Scientist: The target is the ribosomal silencing factor RsfS from an unclassified Bacteroidota organism, and the binder is a nanobody, numbered sequentially rather than by an antibody scheme.

Target: MAERKAADITVLDLRSADGGVADFFVLATGASDRQIRAVARAVEKHVEETLGEAPWRTEGKEHLQWVVLDYVNVVAHVFSRKKREYYDLERLWGDADIEEVPDEAGAAAVELLQSEGRAAQ

Starting nanobody: QVQLVESGGGLVQAGGSLRLSCAASGSISRFYELGWYRQAPGKQRELVAVITPNGKKEYADSVEGRSTISSDNAKNTVYLQLSSLKPEDTAVYYCNAGSPRGVPGSGGYNYWGQGTQVTVSS

In silico complex, binder last:
Amino acid sequence: MAERKAADITVLDLRSADGGVADFFVLATGASDRQIRAVARAVEKHVEETLGEAPWRTEGKEHLQWVVLDYVNVVAHVFSRKKREYYDLERLWGDADIEEVPDEAGAAAVELLQSEGRAAQ
Amino acid sequence: QVQLVESGGGLVQAGGSLRLSCAASGSISRFYELGWYRQAPGKQRELVAVITPNGKKEYADSVEGRSTISSDNAKNTVYLQLSSLKPEDTAVYYCNAGSPRGVPGSGGYNYWGQGTQVTVSS
């Protein structure tokens, strides 16, 4: 019996996509403002603990409907369900390589940042 | 970097119509939101209309039913058609493009034009 993976995390590999503004997007969803904050904090904590890095910029923490954690070549997006469906980044970047991953958002971001050799801050 | 230039503003009589245009210096196909905002003297900038690449549109209550936002990705241009204009529509109208690295309307990598004046006489 194949092991079932319950991943809420989607990675968009933008490296070959036309008009790419980063190398990767990591997309996550929270069911509430509190969960969105918790996921965003977990990403920041994991990246800081593992790599010693903080985001170049963050946005959306005021309203907790869409939080952006910008690590330059990797950008994490934490959405409410409503915002994720509304903006539909998977469709917007339909020419990207899209992968659902079993990792938490922070672990996915760390793996991608390590594979890229760390963008300049 | 994308630069936005608005045009189509001017003086119109109440009840009239205008079509505002926003020309982008580069591709707008990957911005998650394009929009029009306006600022009247002494007031804060307010949303007028937004459109997403998927064609979803939202309008401020004050202009719903009297405005239409659209985009032409081949021409890298966003339009705002305003009709049944009222003196309270008098404002500087700004085009905005939301970069996929930022949250719409919050700052960050949002690009703004210089604005175009719309004046509605009674």
């Amino acid at each position: 019996m194949a092991e079932r993976k319950a991943a809420d995390i989607t990675v968009l590999d933008l490296r070959s996509a036309d008009g790419g503004v980063a190398d990767f997007f990591v997309l996550a969803t929270g069911a509430s403002d509190r969960q969105i904050r918790a996921v965003a904090r977990a990403v920041e904590k994991h990246v800081e603990e593992t790599l010693g890095e903080a985001p170049w910029r963050t946005e959306g923490k005021e309203h907790l409907q869409w939080v952006v954690l910008d690590y330059v070549n990797v950008v994490a997006h934490v959405f409410s369900r409503k915002k994720r469906e509304y903006y539909d980044l998977e469709r917007l970047w339909g020419d990207a390589d899209i992968e659902e991953v079993p990792d938490e958002a922070g672990a996915a971001a760390v793996e991608l940042l390590q594979s890229e050799g760390r963008a300049a801050q | 970097q994308v630069q936005l230039v608005e045009s189509g503003g001017g003086l119109v009589q109440a009840g009239g119509s205008l079509r505002l245009s926003c020309a982008a210096s580069g591709s707008i196909s990957r911005f998650y939101e394009l929009g029009w905002y306006r600022q009247a003297p002494g007031k804060q900038r307010e949303l007028v209309a937004v459109i997403t690449p998927n064609g979803k549109k939202e309008y401020a209550d004050s202009v719903e039913g009297r405005s239409t936002i659209s985009s032409d990705n081949a021409k890298n241009t966003v339009y705002l058609q305003l009709s049944s204009l009222k003196p309270e529509d008098t404002a500087v109208y700004y085009c905005n493009a939301g970069s996929p690295r930022g949250v719409p309307g919050s700052g960050g990598y949002n690009y703004w034009g210089q604005g175009t004046q719309v004046t509605v006489s009674s």

How does it sit?

Colleague: All three binding loops take part. CDR1 and CDR2 meet the target's helical stretch around Tyr86, Tyr87 and Leu92, while CDR3 lies across strands bearing Glu59, Trp66 and Asp70 and reaches the loop at Val21. The structures are modeled, so every effect on binding is a prediction, not a measurement. Each mutant is compared with the best design so far, the reference.

Scientist: What happens with R30G and S106Y?

Colleague: The binder's Arg30 forms a salt bridge with target Asp95, rests on Trp93 and hydrogen-bonds to the backbones of Asp18 and Leu92. Its Ser106 hydrogen-bonds to target Glu59. Predicted affinity falls, and the mutant has no reliable placement. Glycine cannot replace arginine's side-chain contacts, though the bulky tyrosine may also matter.

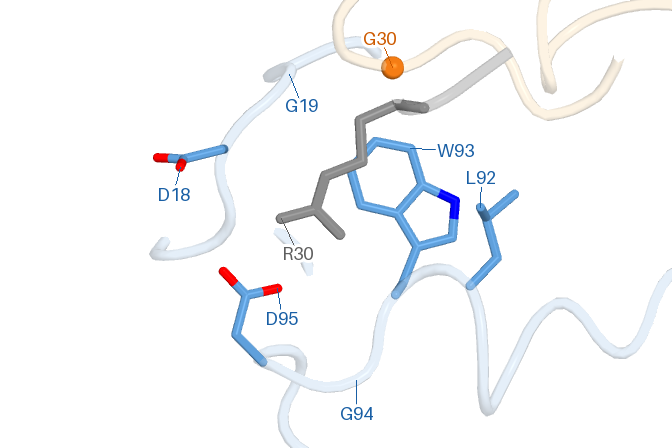
R30G near target Asp18, Leu92, Trp93 and Asp95, with the old side chain gray, the new one orange and target residues blue. Throughout, dashed lines are the polar contacts of just the one model drawn; the text follows the consensus of the predictions, so the two can differ.

Scientist: And Y32L with N54F?

Colleague: Tyr32 in CDR1 lies against target Trp66 and Tyr87, and Asn54 in CDR2 against target Arg91. Predicted affinity rises sharply, making this the reference. Leu32 keeps both aromatic partners and adds target Leu89, while Phe54 spreads across Asp88, Arg91 and Leu92. Binder Pro100 also gains a backbone hydrogen bond to target His77. Better burial of nonpolar surface probably helps, but neither edit can take sole credit.

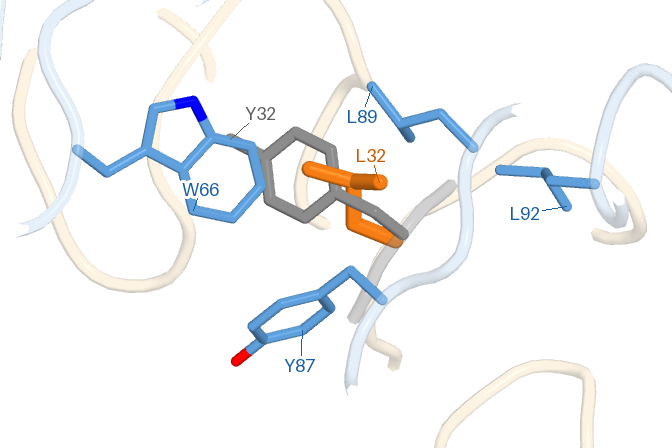
Y32L beside target Trp66, Tyr87, Leu89 and Leu92.

Scientist: What about S29T and F31D?

Colleague: Ser29 and Phe31, both in CDR1, only graze target Leu92. There is a steep fall in predicted affinity, with no dependable pose. Such light contacts don't explain it. Perhaps Phe31 supports the loop's shape in a way a charged aspartate cannot.

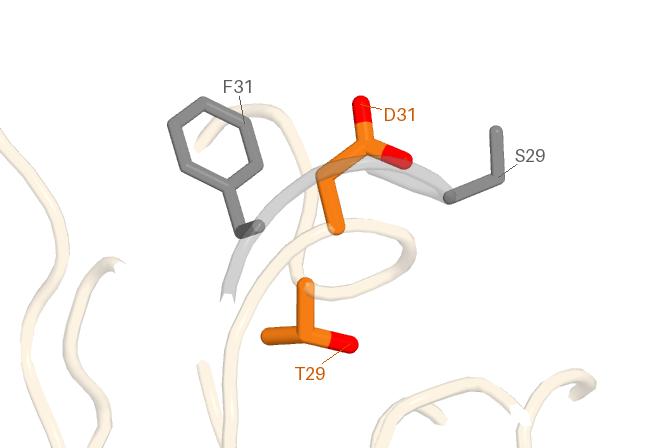
F31D and S29T, with no target residue close enough to draw.

Scientist: How about R101S and P104I in CDR3?

Colleague: Arg101 forms a salt bridge with target Asp70, touches Val21 and hydrogen-bonds to the backbones of Val21 and Val72. Binder Pro104 nestles against target Trp66 and Tyr87. Predicted affinity falls a long way, and the binding mode becomes uncertain. Serine lacks arginine's reach and charge, and losing proline may loosen the loop.

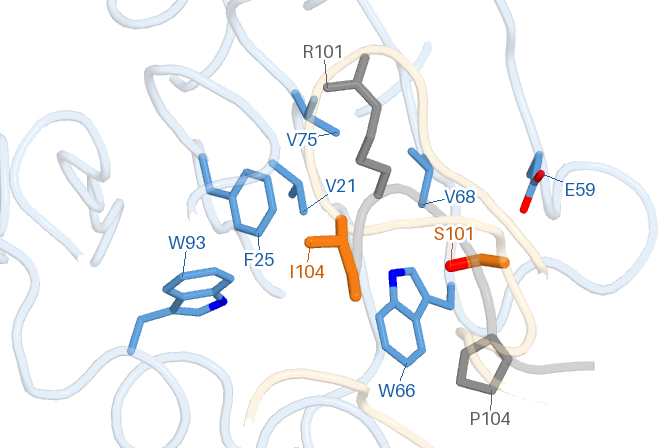
R101S and P104I overlaid on the reference pose, near target Val21, Phe25, Trp66 and Trp93.

Scientist: What do E33D and Y109W do?

Colleague: Glu33 in CDR1 touches and hydrogen-bonds to target Tyr87. Tyr109 in CDR3 lies along target Arg57 and Glu59 and hydrogen-bonds to Asp70. Here predicted affinity falls. Asp33 still touches Tyr87 but, probably because it is shorter, loses the bond. Trp109 leans on target Trp56 and Arg57 without bonding to Asp70. Either loss could contribute.

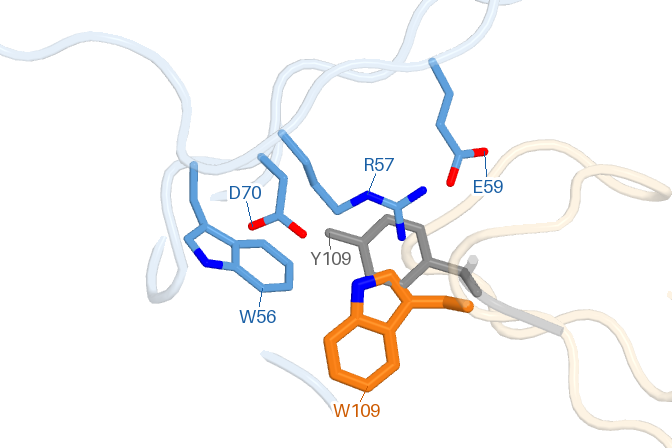
Y109W beside target Trp56, Arg57, Glu59 and Asp70.

Scientist: Suppose we take F54E and R101F?

Colleague: The binder's Phe54 covers target Asp88, Arg91 and Leu92, and its Arg101 holds Asp70 and the Val21 and Val72 backbones. The fall in predicted affinity is large, and no trustworthy complex emerges. Phenylalanine at 101 offers neither a charge nor a side-chain hydrogen bond, while glutamate at 54 might be repelled by target Asp88.

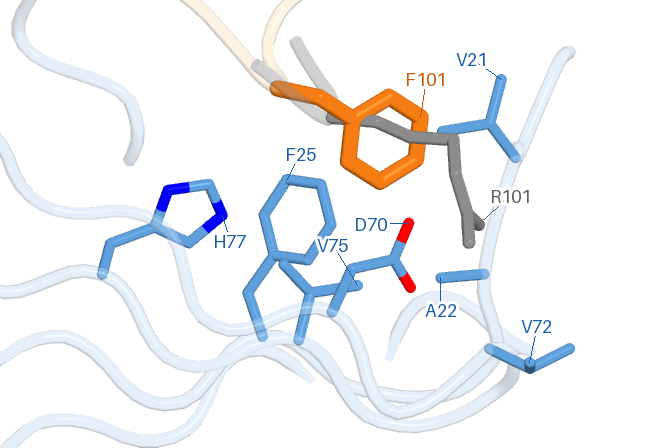
R101F among target Val21, Asp70, Val72 and His77.

Scientist: And F54T with K56Y?

Colleague: Along with Phe54 and its helical patch, this changes CDR2's Lys56, which rests on target Tyr86 and hydrogen-bonds to its backbone. Predicted affinity falls. Thr54 reaches only Arg91, and Tyr56 touches Tyr86 without the bond. Binder Glu58 loses its bond to Tyr86 too, although Ser106 regains one to target Glu59. CDR2's grip seems to weaken at both spots.

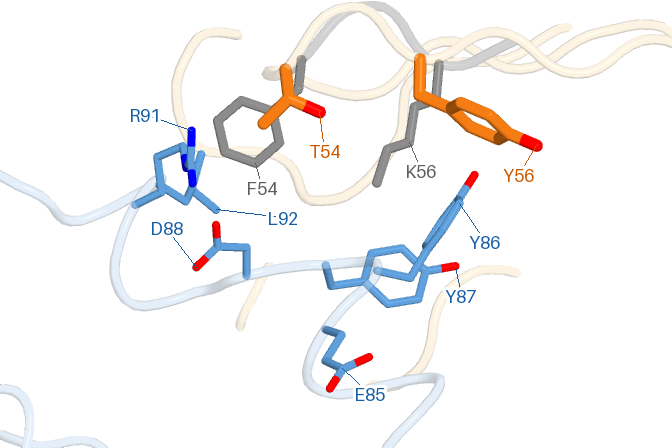
F54T and K56Y near target Tyr86, Asp88, Arg91 and Leu92.

Scientist: Where do F31L and P100L lead?

Colleague: The binder's Phe31 just brushes target Leu92. Pro100 in CDR3 sits among target Val21, Phe25 and Trp93, with its backbone bonded to His77. Predicted affinity falls heavily, leaving no clear pose. Leucine is nonpolar too, so proline's compact, rigid ring may be what counts, though both mutants lacking Phe31 fare poorly.

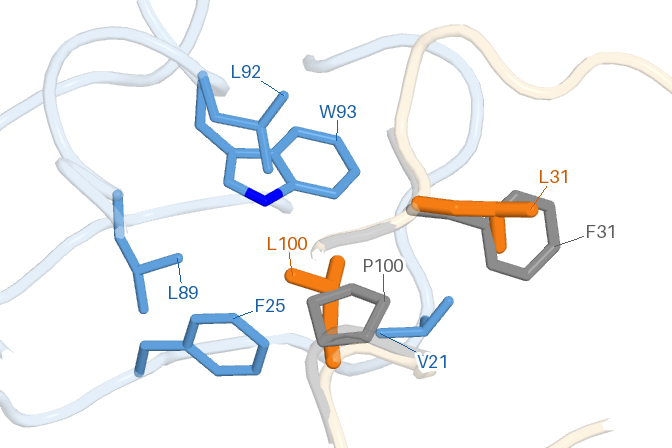
P100L and F31L near target Val21, Phe25, Leu92 and Trp93.

Scientist: What of G102S and G108N?

Colleague: In CDR3, Gly102 skims target Glu59, Trp66 and Val68, and Gly108 makes a backbone hydrogen bond to Glu59. Predicted affinity rises, so both edits are carried forward. Ser102 now hydrogen-bonds to Glu59, while Asn108 hardly meets it. Binder Arg101 gains a backbone bond with target Arg57, despite bringing like charges close, and Tyr109 loses its bond to target Asp70. A small hydroxyl plausibly suits the carboxylate, but its effect isn't isolated.

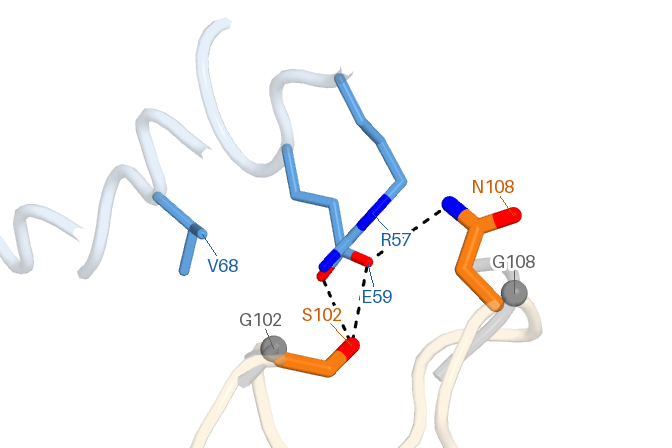
G102S and G108N near target Arg57, Glu59 and Val68.

Scientist: How do E58V and S102Q fare?

Colleague: Glu58 in CDR2 hydrogen-bonds to target Tyr86, and Ser102 in CDR3 to target Glu59. This pair makes predicted affinity fall. Gln102 keeps the bond and adds packing, but Val58 scarcely reaches Tyr86. Also gone are the contacts of binder Lys56 with the Tyr86 backbone, Leu32 with target Leu89 and Arg101 with target Arg57. The weakened hold on Tyr86 is a likely contributor.

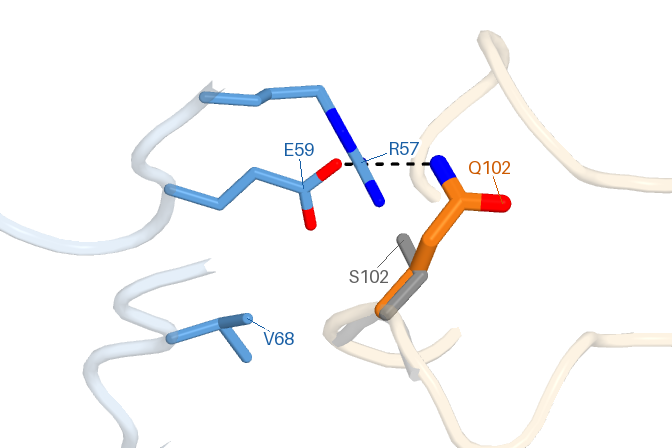
S102Q beside target Arg57, Glu59 and Val68.

Scientist: And F54M with S102G?

Colleague: The binder's Phe54 spans target Asp88, Arg91 and Leu92, and its Ser102 bonds to target Glu59. Against the reference, predicted affinity falls. Met54 keeps Arg91 and Leu92 but misses Asp88. Gly102 loses the hydrogen bond, and binder Arg101 parts from target Arg57. A flexible chain may cover the helix less well than a ring, or the missing hydroxyl may be the cost.

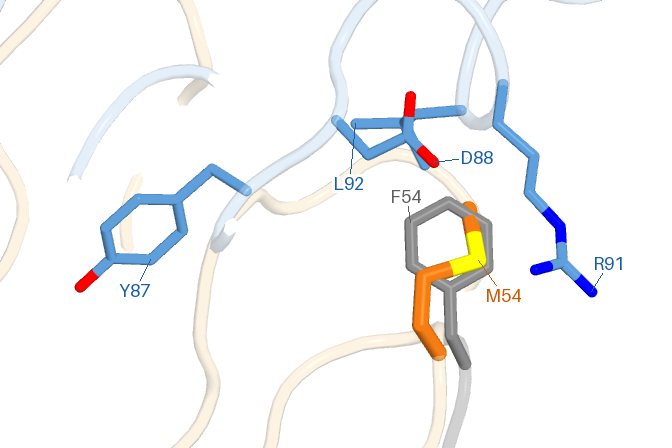
F54M near target Tyr87, Asp88, Arg91 and Leu92.

Scientist: What if E58V is paired with R101F?

Colleague: The binder's Glu58 bonds to target Tyr86, while its Arg101 ties together target Asp70, Val21, Val72 and Arg57. Predicted affinity falls sharply, with no credible placement. Every mutant replacing Arg101 ends this way, which suggests it is an anchor, although each carries a second edit.

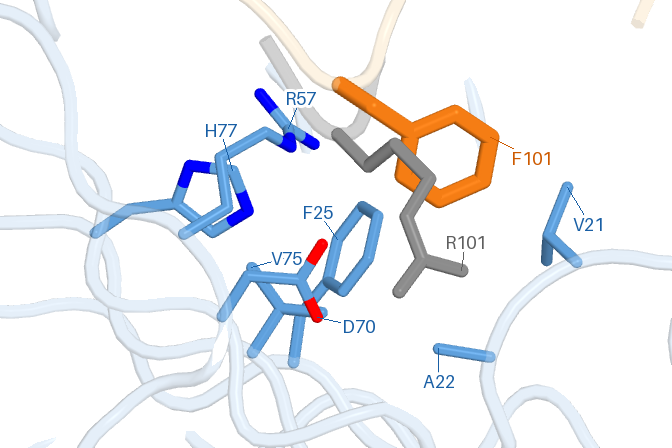
R101F near target Val21, Arg57, Asp70 and His77.

Scientist: What about N108E and Y109G?

Colleague: In CDR3, Asn108 makes only glancing contact with target Glu59, and Tyr109 leans on target Arg57. The result is a rise in predicted affinity, and this mutant becomes the reference. Glu108 and Gly109 both hydrogen-bond to Glu59 through their backbones. Shedding the ring may let the main chain settle against that carboxylate, though the two edits can't be separated.

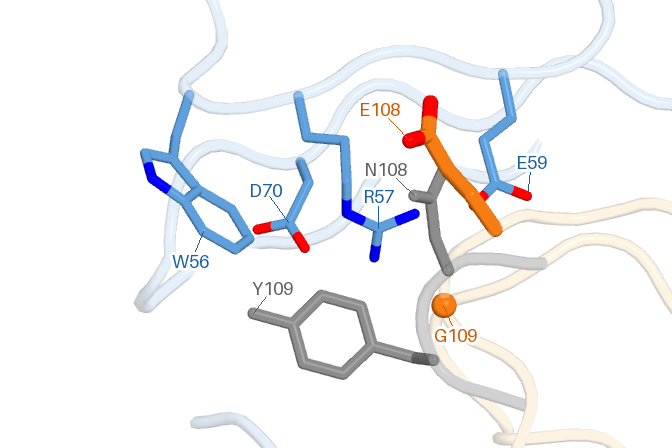
Y109G and N108E near target Trp56, Arg57, Glu59 and Asp70.

Scientist: How does L32Y with G109Y compare?

Colleague: The binder's Leu32 touches target Trp66, Tyr87 and Leu89, and its Gly109 backbone bonds to Glu59. With both tyrosines restored, predicted affinity falls. Tyr32 misses Leu89, and Tyr109 trades the backbone bond for contact with target Trp56 and Arg57. Binder Pro100 also slips off target Val21. The larger rings apparently fit less well.

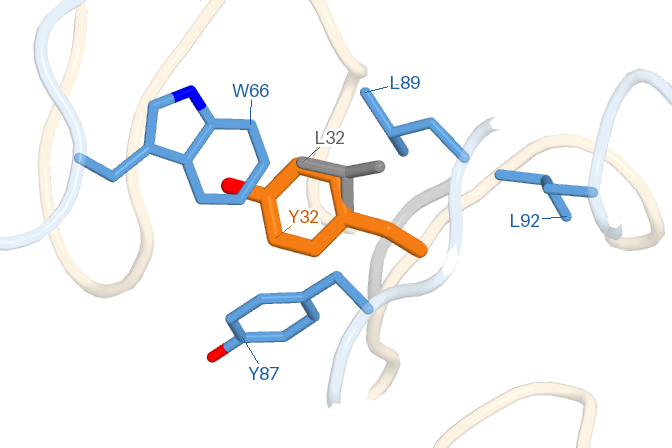
L32Y beside target Trp66, Tyr87, Leu89 and Leu92.

Scientist: And S99H with G109Y?

Colleague: Ser99 in CDR3 has no lasting contact with the target, while Gly109 has its backbone bond to target Glu59. Predicted affinity falls. His99 reaches target Val21, and Tyr109 again lies on Trp56 and Arg57. Binder Glu108 gains a salt bridge with Arg57 but also nears the like-charged Glu59. That repulsion and the lost backbone bond may outweigh the added contacts.

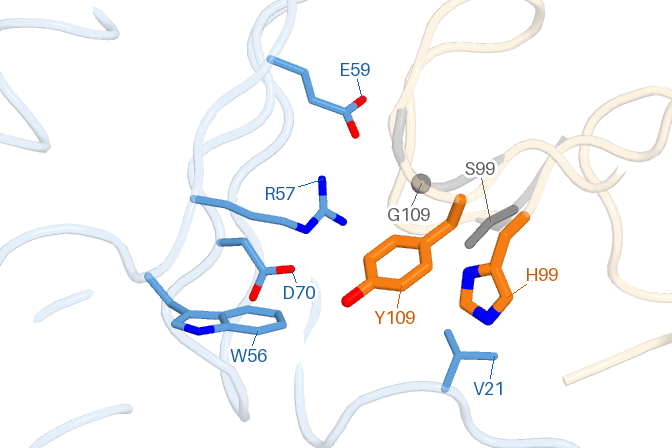
G109Y and S99H near target Val21, Trp56, Arg57 and Glu59.

Scientist: What happens with L32Y and S99H?

Colleague: The binder's Leu32 sits against target Trp66, Tyr87 and Leu89, and its Ser99 has no steady partner. The combination brings a fall in predicted affinity. Tyr32 loses Leu89, and His99 touches target Val21. Binder Ser102, Glu108 and Gly109 all lose their bonds to target Glu59, while Ser106 gains one and Ser102 switches to Arg57. This suggests CDR3 shifts into a less favorable arrangement.

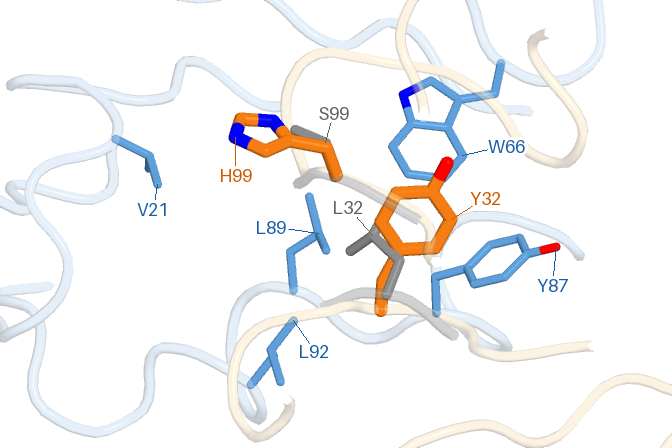
L32Y and S99H near target Val21, Trp66, Tyr87 and Leu89.

Scientist: Which design comes out best overall?

Colleague: The standing reference, with Y32L, N54F, G102S, G108E (by way of asparagine) and Y109G. Its modeled interface is confident, and its predicted affinity is far above the starting design's.

Final nanobody: QVQLVESGGGLVQAGGSLRLSCAASGSISRFLELGWYRQAPGKQRELVAVITPFGKKEYADSVEGRSTISSDNAKNTVYLQLSSLKPEDTAVYYCNAGSPRSVPGSGEGNYWGQGTQVTVSS

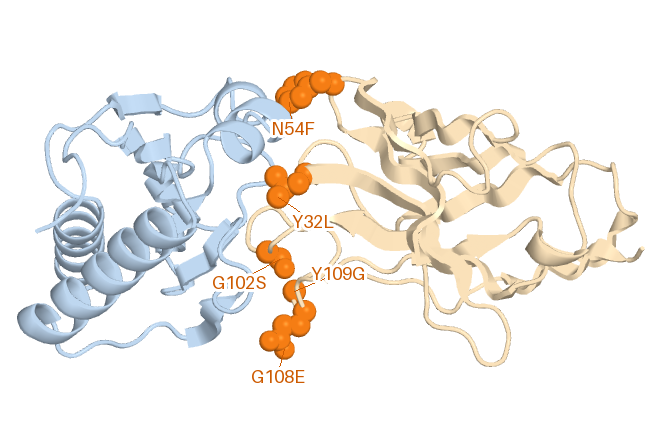
The final complex, with the target pale blue, the binder pale orange and side chains that differ from the start as orange spheres.

Scientist: So what does this target want from a binder?

Colleague: The edits come in pairs, so single positions remain inferences. The predictions favor arginines at binder positions 30 and 101, pairing with target Asp95 and Asp70 and bonding to nearby backbone. They favor close nonpolar fits: leucine at 32 against Trp66, Tyr87 and Leu89, phenylalanine at 54 over Arg91 and Leu92, and prolines at 100 and 104 against the target's aromatic rings. Glutamates at binder positions 33 and 58 supply hydrogen bonds to target Tyr87 and Tyr86. Around target Glu59, the preference is for a small hydroxyl at 102 and accessible backbone at 103, 108 and 109, with glycine at 109.

They disfavor removing those arginines or prolines, shortening Glu33, replacing the ring at 54, and placing bulky rings at 32, 99 or 109. Even the binder's lightly touching Phe31 seems best left alone.